Changes to a two-helix minibinder against a PhnB-like domain protein

The target is a PhnB-like domain-containing protein from Actinomycetes, and the sequence used may be one domain of it. The binder is a minibinder of 76 residues. Structures and outcomes alike are computed here, not measured, and only experiments could confirm any effect on binding.

Target sequence: MSFLVSCTDQDEVDYYWSRLTDGGQESQCGWCKDRYGLSWQIVPERLFELLTDPEPARAVAATKAMRGMRKIVIADLEEAVGQV

Starting binder sequence: DEEEEFLEAVVEFEYFFKGFFNNNLNLVQSIDNSGMDDEELEKIVKEMRKSYKKLKKPQKKVSKLNKKFLEERLKD

Predicted structure:
């Protein structure tokens, strides 16, 4: 079970990610565990928009980029989608 | 009432959120395995978009509460 935290920009993603993984554990696709073992997923709102792009090639690119990440980086998602 | 609407939103969020990520996994797996045709890709993406439209408001409400919970855990 994990708790979703939806962020408005990269600064907010970076803030929660760094605070939760300090003494905790990084995982893939925005998941992490805090120092008490509780699981969180830290995602920007932009991620949901990119994963649901009406152009399938763009949605797939975003998905593949996300799978290669631990902390979600909006700029890297945008770059991957823009190369389609 | 307000409490009942919130509980309904949490239940709806849990149900569709799991569906959203499962569809995302299916999409990536299908592309890796077979070079899926445009019609199949369009169907999967359409289902993901449908799920997100239903979950957008509940997701924001749940995230706001989760941030409050998170900040309390970080106070030490």
């Amino acid at each position: 079970m994990s708790f979703l935290v939806s962020c408005t920009d990269q600064d907010e993603v970076d803030y929660y990610w760094s605070r939760l993984t300090d003494g905790g554990q990084e995982s893939q696709c925005g998941w992490c565990k805090d120092r008490y073992g509780l699981s969180w997923q830290i995602v920007p709102e932009r991620l949901f928009e990119l994963l649901t792009d009406p152009e399938p090639a763009r949605a797939v690119a975003a998905t593949k980029a996300m799978r290669g990440m631990r902390k979600i980086v909006i700029a890297d998602l945008e770059e991957a989608v823009g190369q389609v | 009432d307000e409490e009942e609407e919130f509980l309904e939103a949490v239940v709806e969020f849990e149900y569709f959120f799991k569906g959203f990520f499962n569809n995302n996994l299916n999409l990536v797996q299908s592309i890796d395995n077979s070079g899926m045709d445009d019609e199949e890709l369009e169907k999967i993406v359409k289902e993901m978009r449908k799920s997100y439209k239903k979950l957008k408001k509940p997701q924001k409400k749940v995230s706001k509460l989760n941030k409050k919970f998170l900040e309390e855990r970080l106070k030490d």

The site on the target combines greasy and charged surface. Phe3, Leu4, Trp40, Phe48, Leu51, Pro56 and Val60 offer nonpolar contacts, while Glu12, Arg19, Asp34, Glu45, Lys64 and Arg67 offer charge. The binder lays two helices across it. In helix 1, binder Phe13, Phe17, Phe20 and Phe21 face the greasy part, and Asp32 pairs with the target's Lys64. In helix 2, binder Lys67 pairs with the target's Glu12 and Arg73 with its Asp34, while Phe69 and Leu70 pack between them. This is the first working design, the one each variant is compared with until a better one replaces it.

The first variant combines Val10→Leu, Ile31→Tyr and Asn66→Trp. Relative to the working design, these changes are predicted to make the interaction with the target stronger, and they are carried forward. Residue 10, in helix 1, has no steady target contact before or after. Tyr31 keeps the packing of Ile31 on the target's Val60. In helix 2, Asn66 packs on the target's Phe3 and hydrogen-bonds to the backbone of Leu4; Trp66 keeps only the packing. The large aromatic ring may repay the lost hydrogen bond, but the three changes are not separated.

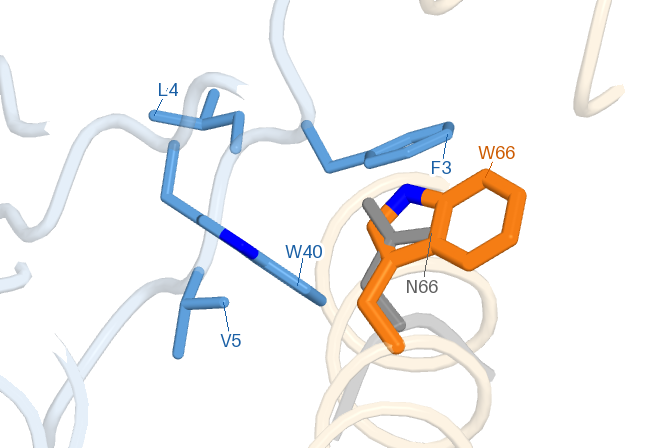
Close-up of Asn66→Trp, with the old side chain in gray, the new one in orange and the target's Phe3, Leu4, Val5 and Trp40 in blue. These views use one predicted model apiece and draw its polar contacts as dashes; the discussion ignores those that don't recur across predictions.

The next variant carries Arg49→Lys, Lys67→His and Asp76→Glu. With these changes, the predicted hold on the target loosens greatly, so the working design stays. Binder Arg49 hydrogen-bonds to the target's Thr52 and to the backbone of its Glu49; Lys49 only grazes Thr52. His67 still packs on the target's Val5 and Tyr16 and hydrogen-bonds to the backbone of Ser6, but the salt bridge with Glu12 is gone. Residue 76 touches the target only lightly in either form. Histidine is mostly uncharged at neutral pH, which may explain part of the loss, though Arg49→Lys could contribute too.

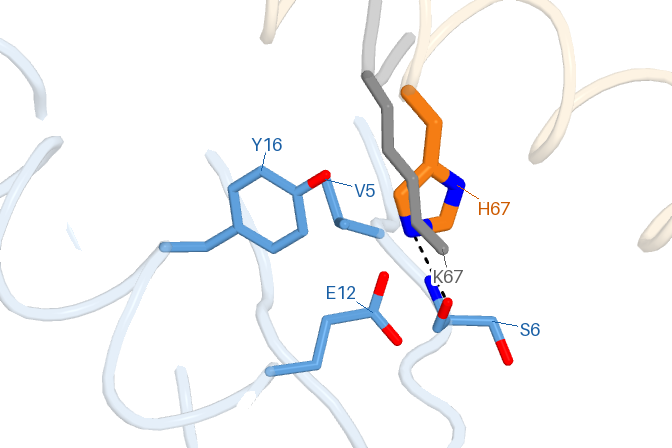
Close-up of Lys67→His beside the target's Val5, Ser6, Glu12 and Tyr16.

Leu70→Gln and Arg73→Pro come together, both near the end of helix 2. Against the target, this variant is predicted to perform far worse than the working design, which is kept. Leu70 packs on the target's Tyr16, Leu20 and Trp40, while Arg73 packs on Asp34, Tyr36 and Leu38 and forms a salt bridge with Asp34. The model cannot place the variant reliably, so its new contacts are unknown. Proline fits poorly within a helix, a likely source of trouble, but the share due to glutamine is unresolved.

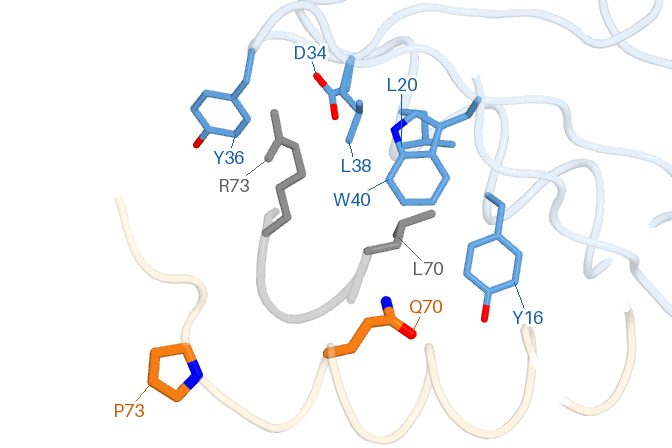
Close-up of Leu70→Gln and Arg73→Pro, with the variant laid onto the earlier design's pose, near the target's Tyr16, Leu20, Asp34, Tyr36, Leu38 and Trp40.

Another variant pairs Trp66→Ile with Glu71→Ser. Against the working design, it is predicted to be a poorer binder, and it is set aside. Ile66 still packs on the target's Phe3 and also reaches Trp40. Glu71, one turn further along helix 2, hydrogen-bonds to the target's Tyr15 and forms a salt bridge with Arg19; Ser71 has no steady contact. Serine is uncharged and cannot replace that salt bridge, which may account for some of the loss, although the change at 66 is not ruled out.

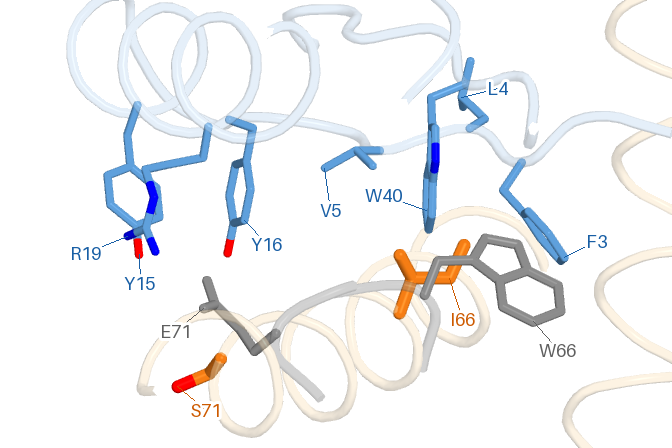
Close-up of Trp66→Ile and Glu71→Ser, near the target's Phe3, Leu4, Val5, Tyr15, Tyr16, Arg19 and Trp40.

Lys67→Leu, Glu71→Leu and Arg73→Ile replace three charged residues of helix 2 with nonpolar ones. This variant is predicted to bind the target far less strongly than the working design, which remains in place. The original side chains form salt bridges with the target's Glu12, Arg19 and Asp34 respectively. Again the model gives no dependable placement, so the new contacts cannot be read. Leucine cannot pair with Glu12 or Arg19, a plausible cost, but the three changes are not told apart.

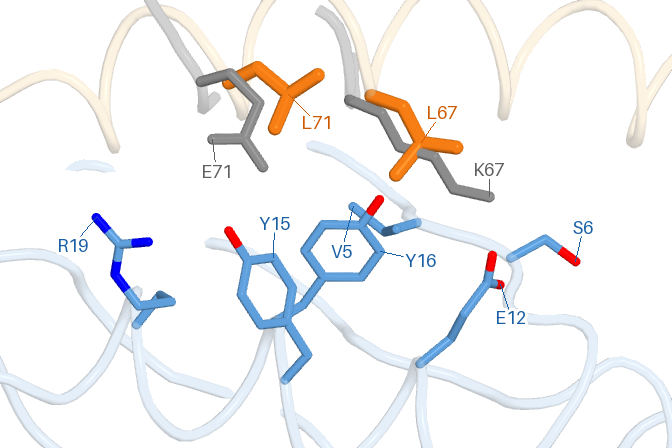
Close-up of Lys67→Leu and Glu71→Leu, near the target's Val5, Ser6, Glu12, Tyr15, Tyr16 and Arg19.

Now consider Val45→Ile with Leu55→Phe, both in helix 2. Binding to the target is predicted to get better, and this variant becomes the working design. Val45 packs on the target's Thr52 and Ala59; Ile45 keeps both and adds Pro56. Residue 55 has no steady target contact in either form. The slightly larger nonpolar side chain at 45 may help by covering more of the surface, though Phe55 could also contribute indirectly.

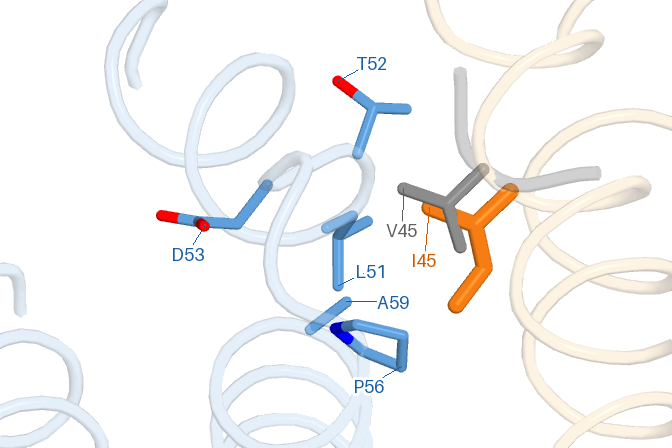
Close-up of Val45→Ile, near the target's Leu51, Thr52, Asp53, Pro56 and Ala59.

Arg73→Ile is then tried alone. Relative to the working design, it is predicted to make the interaction with the target neither stronger nor weaker, and it is not carried forward. Arg73 forms a salt bridge with the target's Asp34 and packs on Tyr36. Ile73 only brushes Asp34, Arg35, Tyr36, Leu38 and Trp40, while binder Phe69 gains packing on Leu38. The salt bridge may therefore add little on balance.

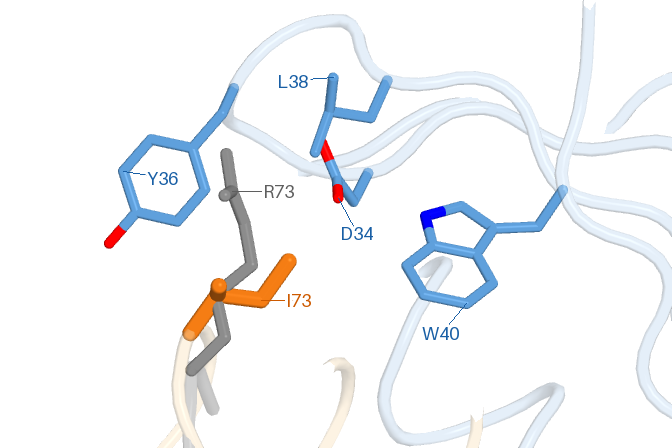
Close-up of Arg73→Ile, near the target's Asp34, Tyr36, Leu38 and Trp40.

The following variant has Glu14→Arg and Phe21→Tyr in helix 1 and Lys60→Arg in helix 2. With these changes, the binder's hold on the target is predicted to loosen, and the working design stands. Glu14 packs on the target's Phe3 and Leu4 and hydrogen-bonds to the backbone of Leu4; Arg14 does none of this. Phe21 packs among Trp31, Gln41, Val43, Leu47, Phe48 and Leu51, whereas Tyr21 hardly meets Trp31. Residue 60 keeps its salt bridge with Glu45. Tyrosine's added polar group may suit that largely greasy pocket poorly, but the effect is not isolated.

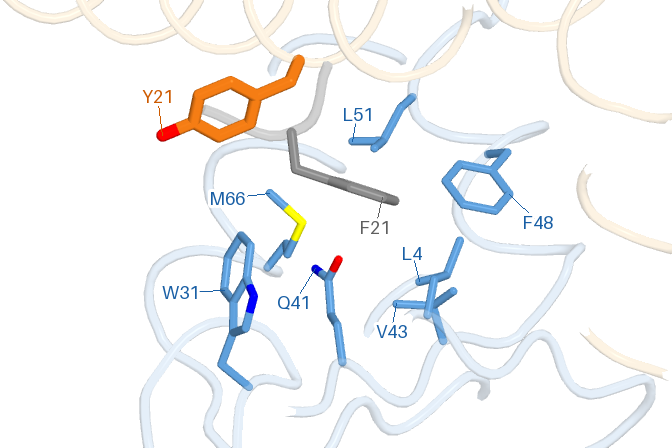
Close-up of Phe21→Tyr, near the target's Leu4, Trp31, Gln41, Val43, Phe48, Leu51 and Met66.

Glu42→Lys, near the start of helix 2, reverses a charge. Against the target, this variant is predicted to perform on par with the working design, which is retained. Both side chains pack on the target's Pro56, although binder Ile45 loses its own contact there. Glu42 has no charged partner on the target, so the sign of its charge may matter little.

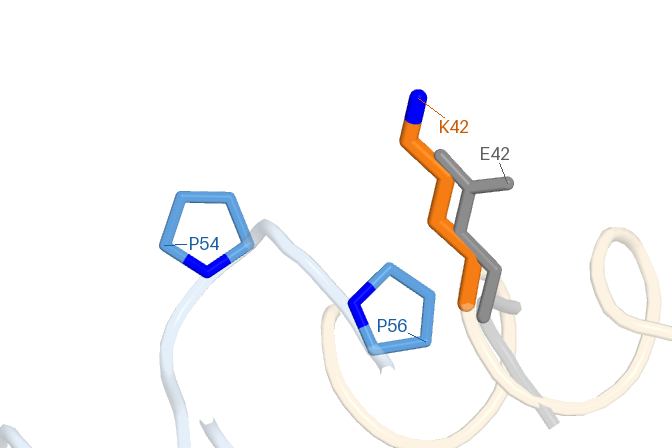
Close-up of Glu42→Lys, near the target's Pro54 and Pro56.

Leu70→Thr returns to the position where glutamine appeared earlier, this time alone. Against the working design, it is predicted to leave the binder's strength unchanged, and it is not adopted. Thr70 keeps the packing on the target's Tyr16 and Leu20 but loses Trp40. Elsewhere, Glu14 loses its contacts with Phe3 and Leu4, while Phe13 gains Leu4, Phe20 gains Leu51 and Leu27 gains Val60. These gains may offset the losses.

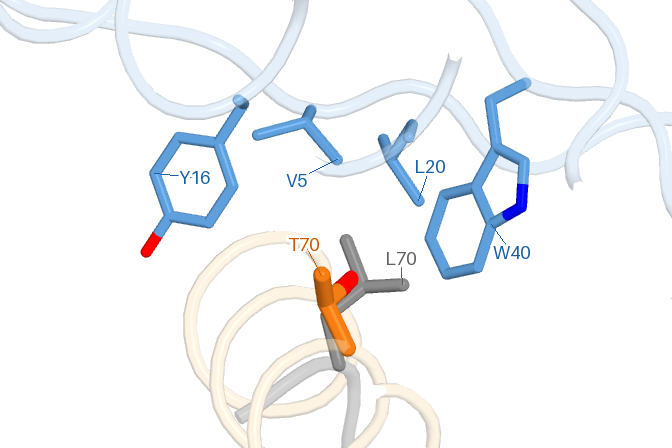
Close-up of Leu70→Thr, near the target's Val5, Tyr16, Leu20 and Trp40.

Arg73→Lys keeps the positive charge in a different side chain. This variant is predicted to bind the target as strongly as the working design, which does not change. Lys73 has no steady contact, so both the salt bridge with the target's Asp34 and the packing on Tyr36 are lost. As with isoleucine here, the result suggests that this salt bridge contributes little overall.

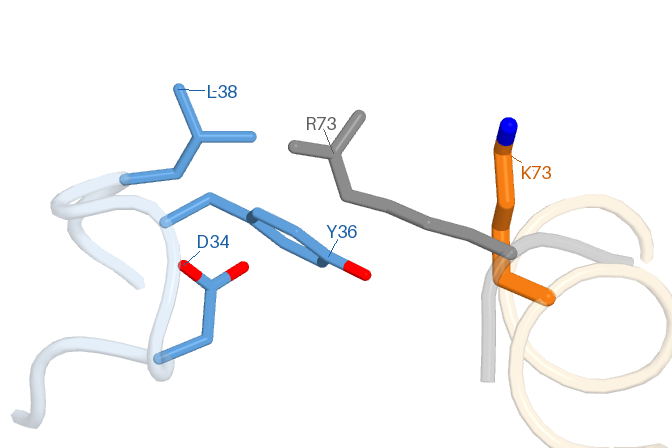
Close-up of Arg73→Lys, near the target's Asp34, Tyr36 and Leu38.

Next come Ser63→Ala, Trp66→Val and Lys67→Ile, all in helix 2. Binding to the target is predicted to get worse, and the variant is dropped. Ser63 hydrogen-bonds to both the side chain and backbone of the target's Ser6; Ala63 has no steady contact. Val66 keeps Phe3 but loses Trp40. Ile67 still packs on Val5 and Tyr16, without the hydrogen bond to Ser6 or the salt bridge with Glu12. Nonpolar side chains cannot replace these polar contacts, a likely part of the loss, though no single change can be blamed.

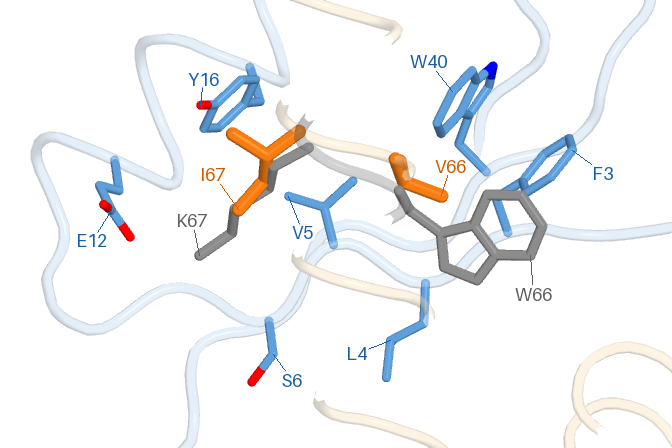
Close-up of Trp66→Val and Lys67→Ile, near the target's Phe3, Leu4, Val5, Ser6, Glu12, Tyr16 and Trp40.

Leu25→Asp places a charge in helix 1. Relative to the working design, it is predicted to make the interaction with the target stronger, and it is carried forward. Leu25 packs on the target's Cys29, Met66 and Arg67; Asp25 gives up that packing for a salt bridge with Arg67. Opposite charges attract, which probably favors aspartate here, and as the only change it earns the credit.

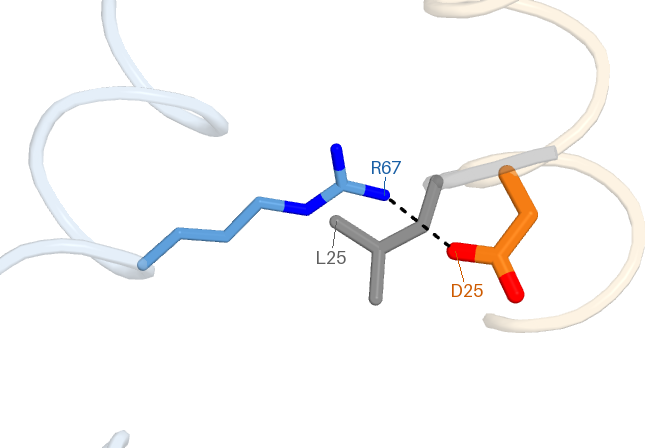
Close-up of Leu25→Asp, with the old binder laid onto the new pose, near the target's Arg67.

Asp1→Ser, Arg73→Ile and Leu74→Ile change both ends of the chain. With them, the binder's predicted hold on the target tightens, and this variant becomes the working design. Residue 1 has no steady target contact. Ile73 packs on the target's Asp34 and Tyr36, and its backbone hydrogen-bonds to Arg35. Leu74 packs on Arg19; Ile74 adds Tyr15 and a backbone hydrogen bond to Arg19. The added nonpolar packing may help, but the gain belongs to the set, since Arg73→Ile alone made no difference in an earlier design.

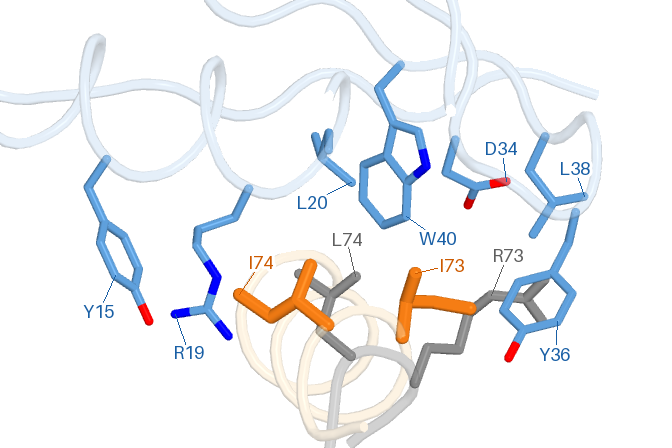
Close-up of Arg73→Ile and Leu74→Ile, near the target's Tyr15, Arg19, Leu20, Asp34, Tyr36, Leu38 and Trp40.

Glu42→Lys reappears, now with Asp76→Gln. Against the target, this variant is predicted to perform on par with the working design, which stays. Lys42 packs on the target's Pro56 as Glu42 does, and Gln76 grazes Arg35 much as Asp76 does. Neither position seems to depend on its negative charge.

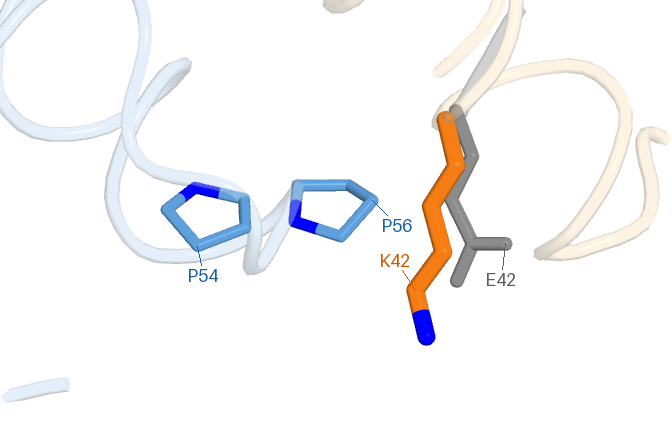
Close-up of Glu42→Lys, near the target's Pro54 and Pro56.

Glu47→Gln and Trp66→Ile follow, both in helix 2. Against the working design, they are predicted to leave a poorer binder, and they are not kept. Residue 47 has no steady target contact before or after. Ile66 packs on the target's Phe3 and Trp40, so its own contacts do not explain the loss, although binder Glu42 loses Pro56 and Ile73 loses Asp34. Isoleucine lacks tryptophan's broad aromatic surface, which may matter.

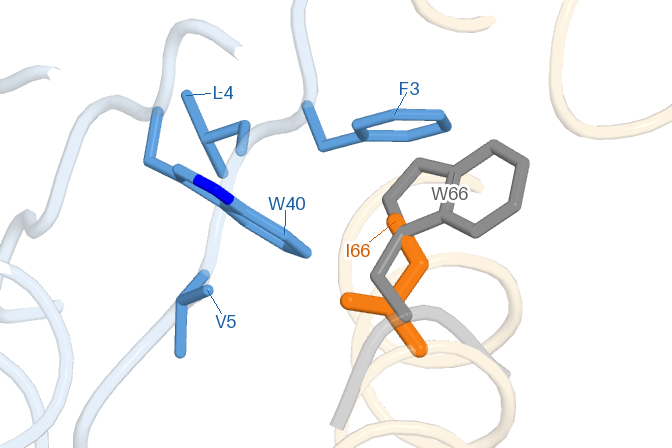
Close-up of Trp66→Ile, near the target's Phe3, Leu4, Val5 and Trp40.

Tyr31→Phe, Glu42→Thr and Met48→Gln are made together. This variant is predicted to bind the target far less strongly than the working design, which is kept. Phe31 retains the packing on the target's Pro56, Ala57 and Val60. Thr42 exchanges its contact with Pro56 for a hydrogen bond to the backbone of Pro54. Met48 packs on Leu51 and Thr52, but Gln48 barely reaches Thr52. A polar side chain beside Leu51 may be costly, though the three changes remain entangled.

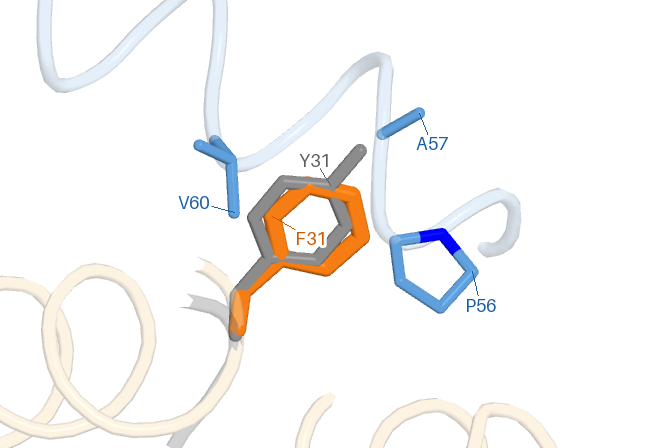
Close-up of Tyr31→Phe, near the target's Pro56, Ala57 and Val60.

Asn33→Ser, at the end of helix 1, is joined by Leu65→Val in helix 2. Binding to the target is predicted to stay where it was, and the working design is unchanged. Neither position has a steady target contact in either form, which fits the lack of effect.

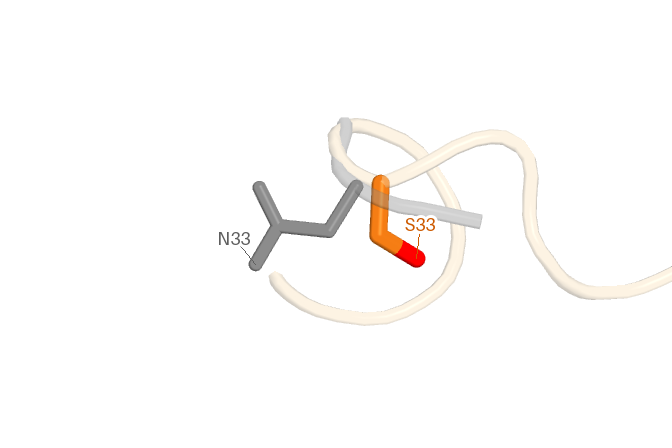
Close-up of Asn33→Ser, where no target residue is close enough to be drawn.

The best design overall is therefore the variant with Asp1→Ser, Arg73→Ile and Leu74→Ile, built on the earlier gains. It is predicted to bind far better than the starting design.

Final binder sequence: SEEEEFLEALVEFEYFFKGFFNNNDNLVQSYDNSGMDDEELEKIIKEMRKSYKKFKKPQKKVSKLWKKFLEEIIKD

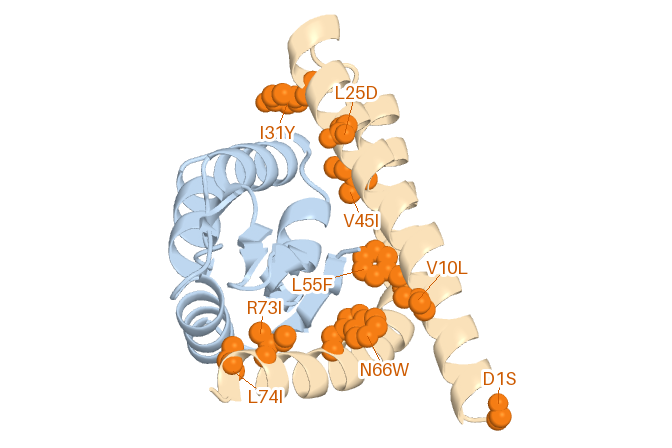
The whole final complex, with the target in pale blue, the binder in pale orange and the side chains that differ from the start as orange spheres.

What does this target want from a binder? The predictions favor a greasy core ringed by matched charges. In helix 1, Phe13, Phe17, Phe20 and Phe21 cover the target's Leu4, Phe48 and Leu51. Phenylalanine looks preferable to tyrosine at 21, though that change was tested only in company. Asp25 is the clearest single lesson: a negative side chain facing the target's Arg67 is favored over leucine. Asp32 pairs similarly with Lys64, but was never varied.

In helix 2, isoleucine at 45 and methionine at 48 suit the nonpolar surface around Leu51 and Pro56, and glutamine at 48 is best avoided. Tryptophan is favored at 66, since every variant with a smaller side chain there does worse, always alongside other changes. Lysine at 67 answers the target's Glu12; histidine, leucine and isoleucine all appear in weaker variants. Keeping Ser63 against Ser6, and Glu71 near Tyr15 and Arg19, is also prudent, though neither was tested alone.

Other positions are more forgiving. Residue 42 accepts glutamate or lysine, residue 70 accepts leucine or threonine, and residue 73 accepts arginine, lysine or isoleucine. Proline at 73 is a poor choice within a helix. Ile73 and Ile74 appear in the best design, but how they share its final gain is unknown.